Our starting design was a nanobody with this sequence: QVQLQESGGGLVQAGGSLRLSCKASGIDFRYSIVTWYRQAPGKERELVALIFTDDETKTVDSVKGRFTISRDNVQNTVYLEMNNLKPEDTAVYYCNAMSYLRRGTYWGQGTQVTVSS

Its target was a DUF6922 domain-containing protein from Pseudomonadota: MESVISSGIRPLFWDVDADRIDLVRNSDFVISRILEWTTPAALDWLEAHYSASRILEVNRSSRSISRRSRDFWNLWYGAAP

Predicted structure:
Amino acid sequence: MESVISSGIRPLFWDVDADRIDLVRNSDFVISRILEWTTPAALDWLEAHYSASRILEVNRSSRSISRRSRDFWNLWYGAAP
Amino acid sequence: QVQLQESGGGLVQAGGSLRLSCKASGIDFRYSIVTWYRQAPGKERELVALIFTDDETKTVDSVKGRFTISRDNVQNTVYLEMNNLKPEDTAVYYCNAMSYLRRGTYWGQGTQVTVSS
Repeated sequence: MESVISSGIRPLFWDVDADRIDLVRNSDFVISRILEWTTPAALDWLEAHYSASRILEVNRSSRSISRRSRDFWNLWYGAAP
Repeated sequence: QVQLQESGGGLVQAGGSLRLSCKASGIDFRYSIVTWYRQAPGKERELVALIFTDDETKTVDSVKGRFTISRDNVQNTVYLEMNNLKPEDTAVYYCNAMSYLRRGTYWGQGTQVTVSS
């Protein structure tokens, strides 16, 4: 299990202890947070740790992502079928 | 050729106000998430505020109530209104755009804001 949130994106997890985040068990939470509160560094980190298909699955299903963010990321990744 | 051009920085006394502008060419801010960052000497670059394609905004707690981000789609420009400035707001302020229409992430060169007491 991977639990390390890099220092560059830790501020996005203001409401939890980032050292206790498990990148596998908490992947829905991690992906949802970054898609909603995105930054260039957070997006780079996200794509280094999760596949585009996994990111889009969470974008589609997560209840913590606003409609505006869901639409943005569908368009961002939507060059793929 | 995408260019983001920040302007409006300068020297201001504590309690004062500045308005920063970020004007784009080569992309359309209607299809972009636009973010202001700042970097103080010896510190990491930090998020200040962002504006989404639907004009919803998010602002970090340290500047909430003092800084306002807004967009003018006619001028293809994003603004950061900074009020009640404090010495700790001293930094280089950077504009960033993440655009899906011309998919990419683009940075400006930054504008210096210096707040003296």

Every structure and every effect on binding that follows was computed, not measured. Residues are numbered sequentially along each chain, not by an antibody scheme.

So how did the nanobody sit? Its framework and CDR3 closed around the target's Pro40, at the start of a helix, while framework and CDR2 residues covered the preceding loop at Trp37 and Thr39. CDR2 also met the target's Arg68. Further along, a hydrophobic helical patch of Phe72, Leu75 and Trp76 lay mostly against CDR3.

## Candidate 1: K58V

We began in CDR2 with K58V, which was predicted to be neutral. The lysine had formed a salt bridge with the target's Glu36, but also sat near its positively charged Arg68. Valine kept only the contact with target Trp37, so perhaps the lost attraction and the lost repulsion cancelled. The starting sequence remained the working design.

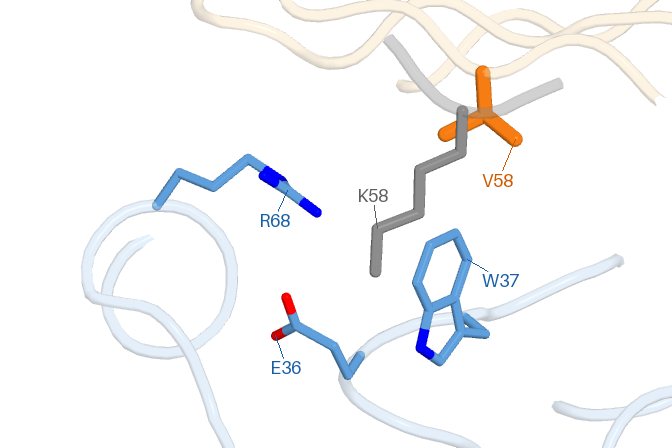
K58V beside target Glu36, Trp37 and Arg68, with the old side chain in gray, the new in orange and the target's residues in blue. The close-ups each come from a single predicted structure, whose polar contacts are dashed; the description keeps to bonds found in a majority of the models.

## Candidate 2: T53D and Y100F

Pairing T53D in CDR2 with Y100F in CDR3 gave a poorer predicted binder. Thr53 had touched the target's Phe72, and Tyr100 had covered Phe72, Leu75 and Trp76. This candidate could not be placed reliably. A charge beside a hydrophobic patch may be costly, but we cannot separate the edits.

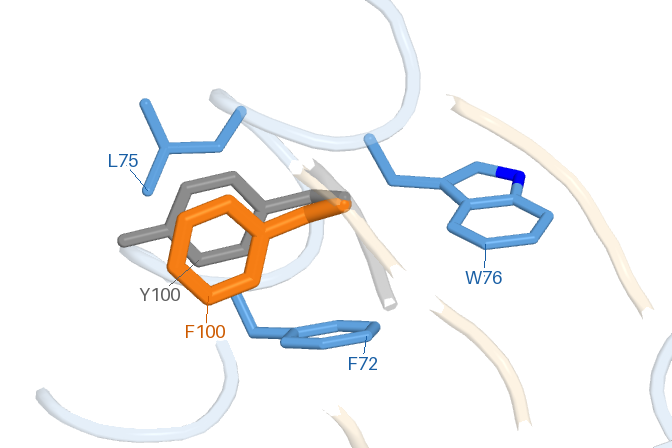
Y100F with target Phe72, Leu75 and Trp76.

## Candidate 3: K58F

With K58F, the modelled interface held steady. Phenylalanine, like valine, rested on target Trp37 and gave up the lysine's charge interactions. The binder's Phe52 now reached that tryptophan too, but the added aromatic contact brought no evident advantage, and Lys58 stayed.

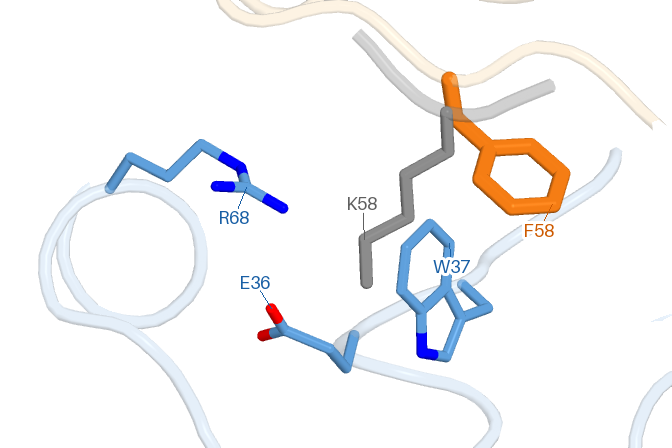
K58F with target Glu36, Trp37 and Arg68.

## Candidate 4: T59Y

Next door, T59Y was predicted to be neutral and was not kept. Threonine and tyrosine both merely grazed target Trp37, suggesting a peripheral position. A new hydrogen bond from the binder's Lys58 to the backbone of target Glu36 made no apparent difference.

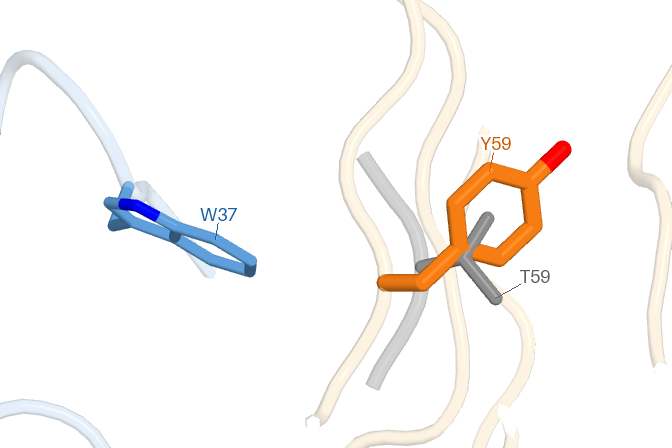
T59Y beside target Trp37.

## Candidate 5: M98L and G104W

When CDR3 took M98L and G104W together, the modelled interface deteriorated sharply. Met98 had nestled against the target's Thr38, Pro40 and Trp76, while Gly104 only brushed Trp76. No trustworthy pose emerged. Tryptophan may not fit where glycine did, though either edit could have been responsible.

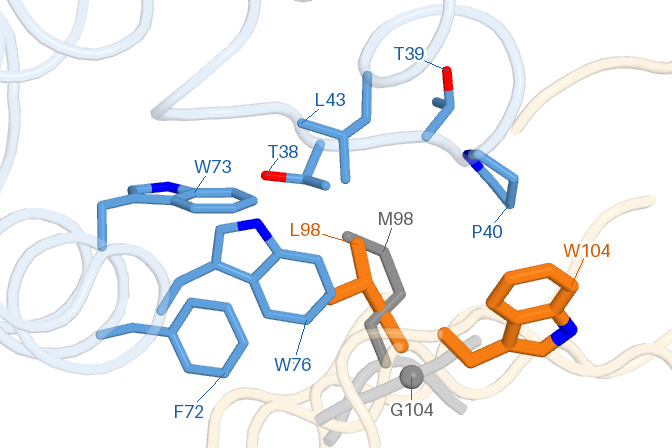
M98L and G104W with target residues including Thr38, Pro40 and Trp76.

## Candidate 6: F52H

F52H, in CDR2, left predicted binding about where it was. Phenylalanine had lain against the target's Arg68, and histidine did likewise while also reaching Phe72. One flat ring apparently served as well as the other, and the working design kept Phe52.

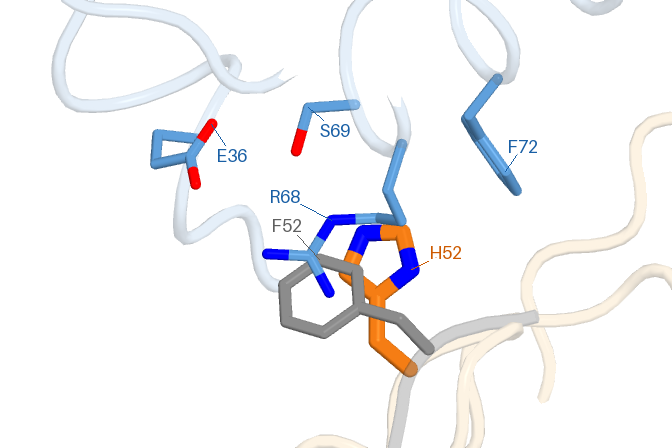
F52H with target Glu36, Arg68, Ser69 and Phe72.

## Candidate 7: M98I and T105M

The CDR3 edits M98I and T105M produced a better predicted binder. Ile98 held on to the target's Pro40 and Trp76, let go of Thr38, and picked up Leu43 and Phe72. Where Thr105 had met only target Pro40, the longer methionine extended to Leu43 and Asp44 as well. Fuller coverage of this largely hydrophobic surface probably helped, although neither edit was tested alone. Both entered the working design.

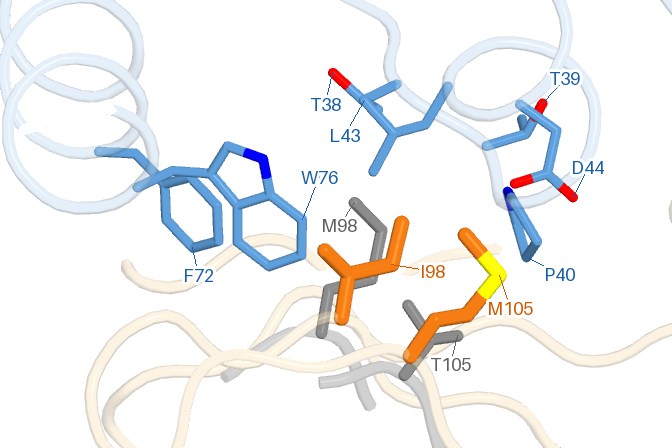
M98I and T105M with target residues including Pro40, Leu43, Asp44, Phe72 and Trp76.

## Candidate 8: T35K and N96T

Together, T35K in CDR1 and N96T in CDR3 were predicted to be strongly deleterious. Both original residues had touched target Pro40, and the candidate had no dependable pose. Burying a lysine against proline would plausibly be expensive, but N96T may have contributed.

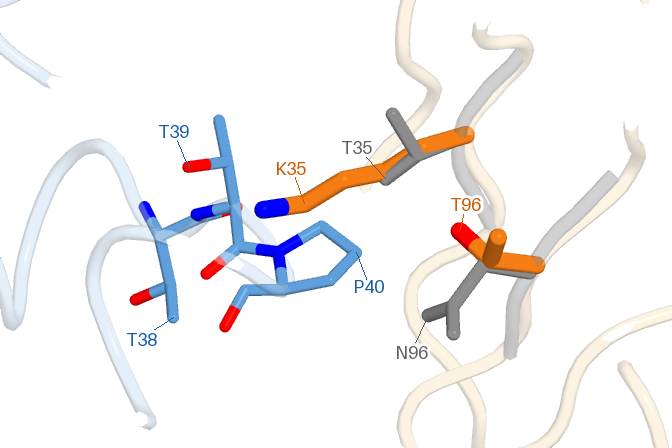
T35K and N96T laid onto the earlier design's pose, with target Thr38, Thr39 and Pro40.

## Candidate 9: F52Y

With F52Y, the modelled interface improved. Tyrosine preserved the ring's contact with target Arg68, added Trp37, and hydrogen-bonded to the backbone of Thr38. Elsewhere, binder Glu56 gained contact with target Trp37, and binder Trp107 left target Pro40. Notice how small the chemical change was: a hydroxyl. Loops often leave backbone groups free to pair, which may be why it suited this spot. Tyr52 was carried forward.

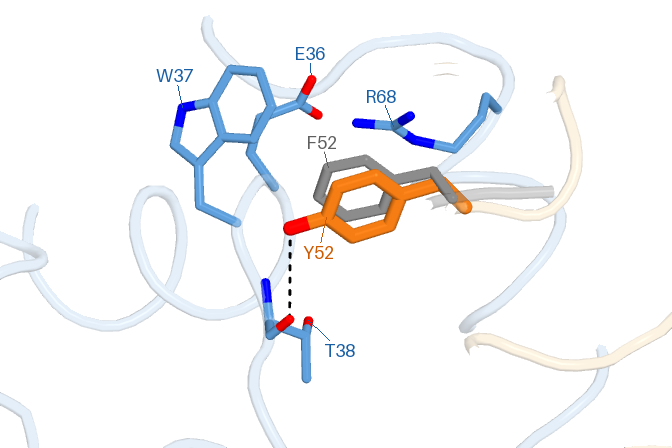
F52Y with target Glu36, Trp37, Thr38 and Arg68.

## Candidate 10: Y100M

Y100M yielded a poorer predicted binder than the updated working design. Methionine still touched the target's Phe72 and Leu75 but lost the tyrosine's contact with Trp76. A flexible chain had replaced a broad ring, seemingly with nothing gained in return.

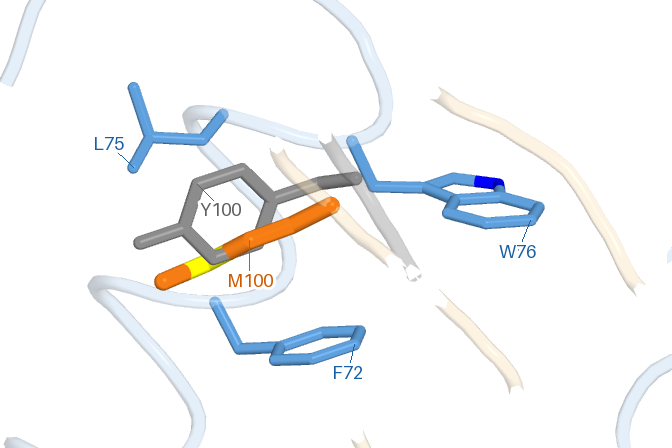
Y100M with target Phe72, Leu75 and Trp76.

## Candidate 11: D54R

The CDR2 charge reversal D54R was predicted to be highly deleterious. In the working design, Asp54 formed a salt bridge with target Arg68. With arginine there, the nanobody adopted a different pose, pairing Arg54 with the target's Asp44 and Glu47. Repulsion from Arg68 likely disfavored the original arrangement, and the new salt bridges did not appear to compensate.

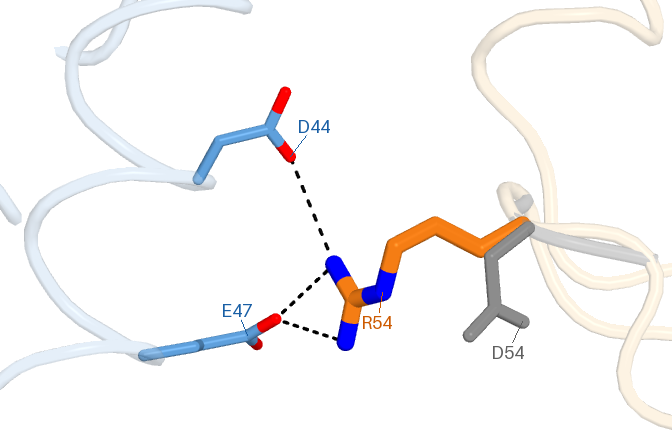
D54R with target Asp44 and Glu47, the old binder laid onto the new pose.

## Candidate 12: Y100A

Y100A was predicted to be beneficial. Alanine kept the target's Phe72 and Leu75 and lost Trp76, just as methionine had, so we have to look at the neighbors. Binder Leu101 now met target Leu75, and binder Arg103 reached target Tyr77 while giving up its hydrogen bond to the Trp76 backbone. A very small side chain may have let CDR3 settle more favorably against the helix. Ala100 joined the working design.

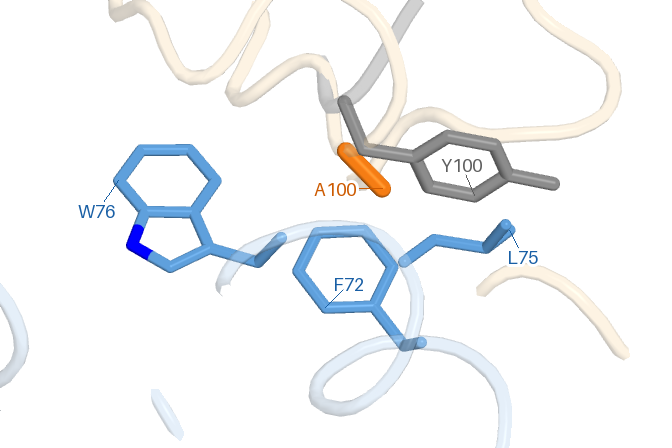
Y100A with target Phe72, Leu75 and Trp76.

## Candidate 13: Y52H

After Y52H, the modelled interface deteriorated severely. By now Tyr52 was hydrogen-bonded to the target backbone at Trp37 and Thr38. Histidine instead bonded to Arg68 and touched Phe72, and the binder's Leu47 and Leu50 came away from target Thr39. Recall that histidine had matched phenylalanine earlier. This time the comparison was with tyrosine, whose hold on the loop it apparently could not replace.

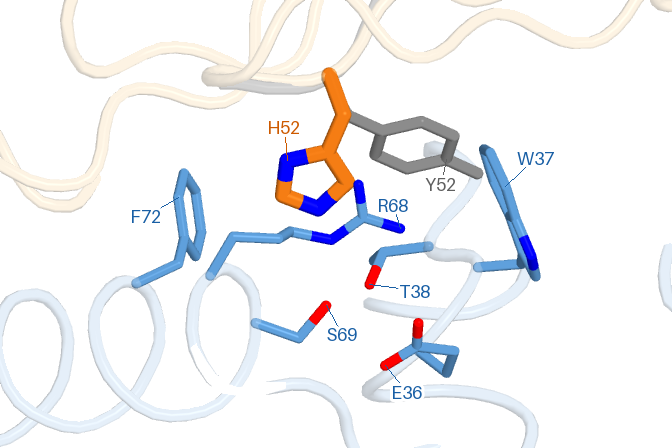
Y52H with target residues including Trp37, Thr38, Arg68 and Phe72.

## Candidate 14: S32T and T53V

Combining S32T in CDR1 with T53V in CDR2 made a poorer predicted binder. Position 32 only skimmed target Phe72 either way, while Val53 kept Phe72 and added Arg68. Binder Arg103 exchanged its contact with target Tyr77 for a hydrogen bond to the Leu75 backbone. These contacts offered no clear explanation.

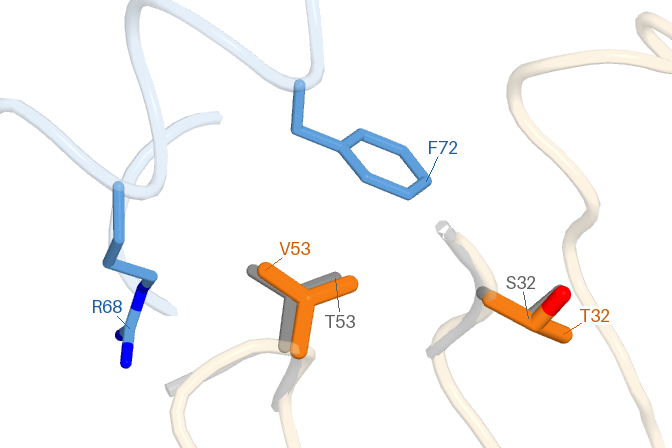
S32T and T53V with target Arg68 and Phe72.

## Candidate 15: T35F

T35F was predicted to be neutral. The ring added target Thr39 to threonine's contact with Pro40. Binder Arg103 also bonded to the backbone of target Trp76, and Met105 reached target Asp44. However, the binder's Leu47 and Leu50 lost Thr39, and Tyr52 lost its bond to target Trp37. Gains and losses seemed to balance, and Thr35 stayed.

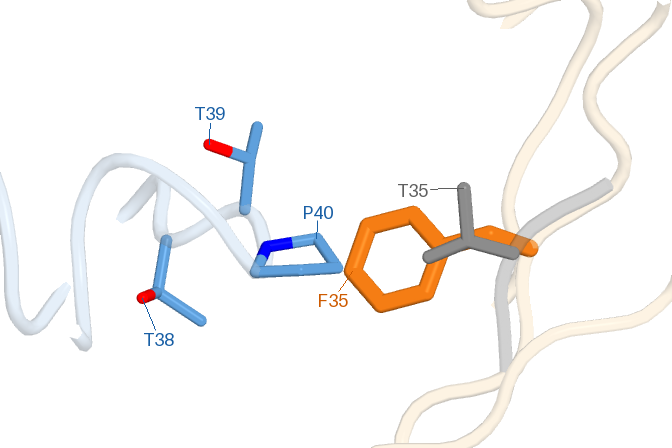
T35F with target Thr38, Thr39 and Pro40.

## Candidate 16: Y52L

Y52L gave a much poorer predicted binder. Leucine still lay against the target's Trp37 and Arg68, but its side chain could not hydrogen-bond to the loop. Binder Leu50 also lost target Thr39, although Trp107 regained Pro40. This again pointed to the hydroxyl as tyrosine's advantage.

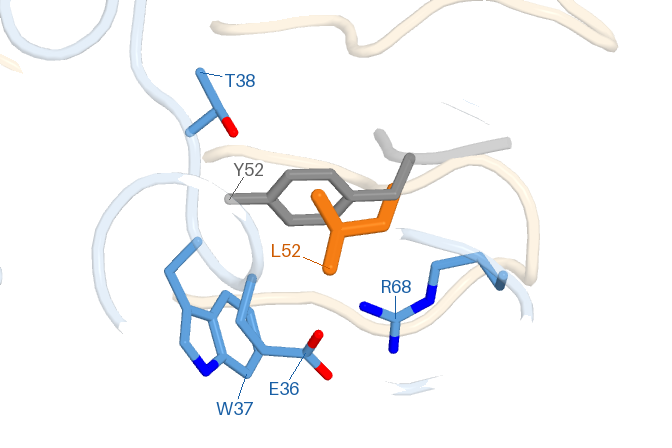
Y52L with target Glu36, Trp37, Thr38 and Arg68.

## Candidate 17: A100V

With A100V, the modelled interface deteriorated. Valine added target Trp76 to alanine's contacts, and binder Arg103 recovered its bond to that residue's backbone. But Leu101 parted from target Leu75, and Arg103 from target Tyr77. Even modest extra bulk seemed to undo the arrangement that alanine had allowed.

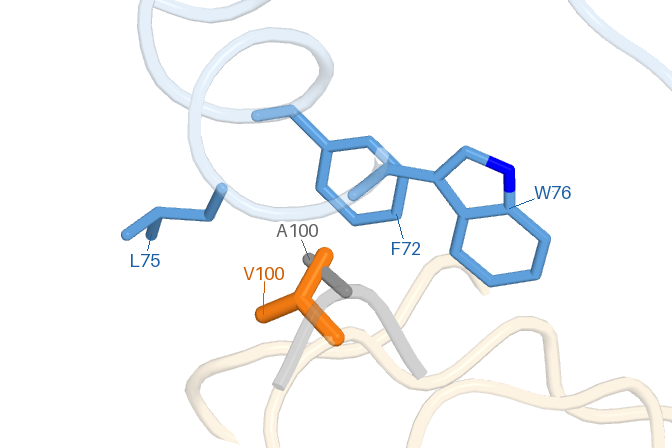
A100V with target Phe72, Leu75 and Trp76.

## Candidate 18: A100W

A100W was predicted to be deleterious. Tryptophan spanned the target's Phe72, Leu75 and Trp76, yet binder Leu101 and Arg103 lost the same contacts as with valine, and Tyr52 lost its bond to target Trp37. More contact at one position apparently came at the expense of others.

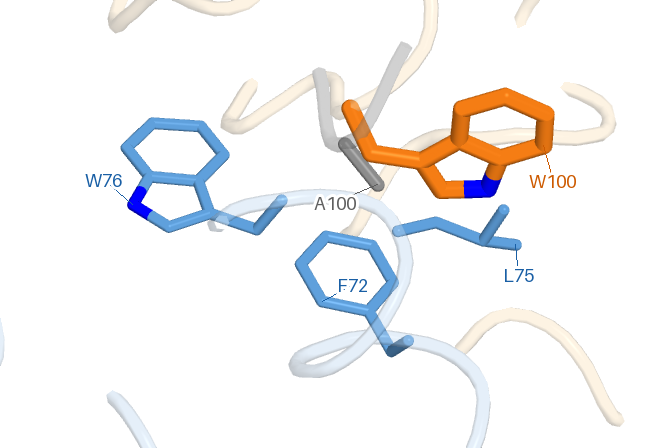
A100W with target Phe72, Leu75 and Trp76.

## The resulting design

The best design overall was candidate 12: QVQLQESGGGLVQAGGSLRLSCKASGIDFRYSIVTWYRQAPGKERELVALIYTDDETKTVDSVKGRFTISRDNVQNTVYLEMNNLKPEDTAVYYCNAISALRRGMYWGQGTQVTVSS

It carried F52Y, M98I, Y100A and T105M, and it was a far better predicted binder than the start, with a confidently modelled interface.

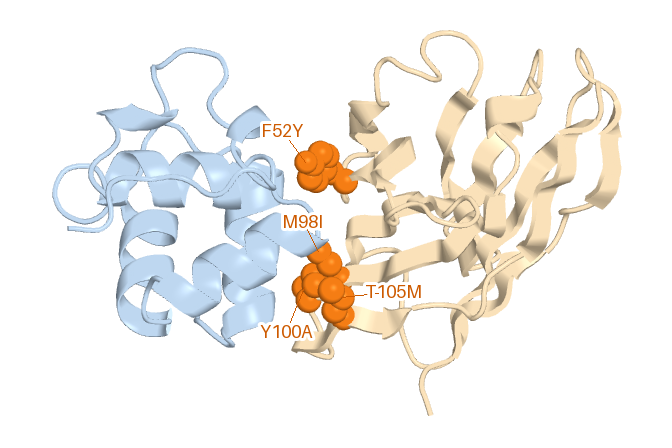
The whole final complex, with the target in pale blue, the binder in pale orange and the side chains that differ from the start as orange spheres.

So what does this target want? In CDR2, the predictions favored tyrosine at 52, with its ring against the target's Trp37 and Arg68 and its hydroxyl available to the loop backbone. They also favored a negative charge facing Arg68, supplied by Asp54 alongside the untested Glu56. Binder positions 58 and 59 tolerated the replacements tried.

In CDR3, they favored the hydrophobic pair Ile98 and Met105 over the target's Pro40 and Leu43, with isoleucine reaching across to Phe72 and Trp76. At 100 they preferred alanine, which seemed to let Leu101 and Arg103 lie against the target's Leu75 and Tyr77.

They argued against removing the hydroxyl at 52, reversing the charge at 54, or enlarging Ala100. More tentatively, since the evidence came from paired edits, they discouraged new charges facing target Pro40 or Phe72, and bulk at binder position 104. Above all, they favored side chains that fitted the target while leaving their neighbors room to do the same.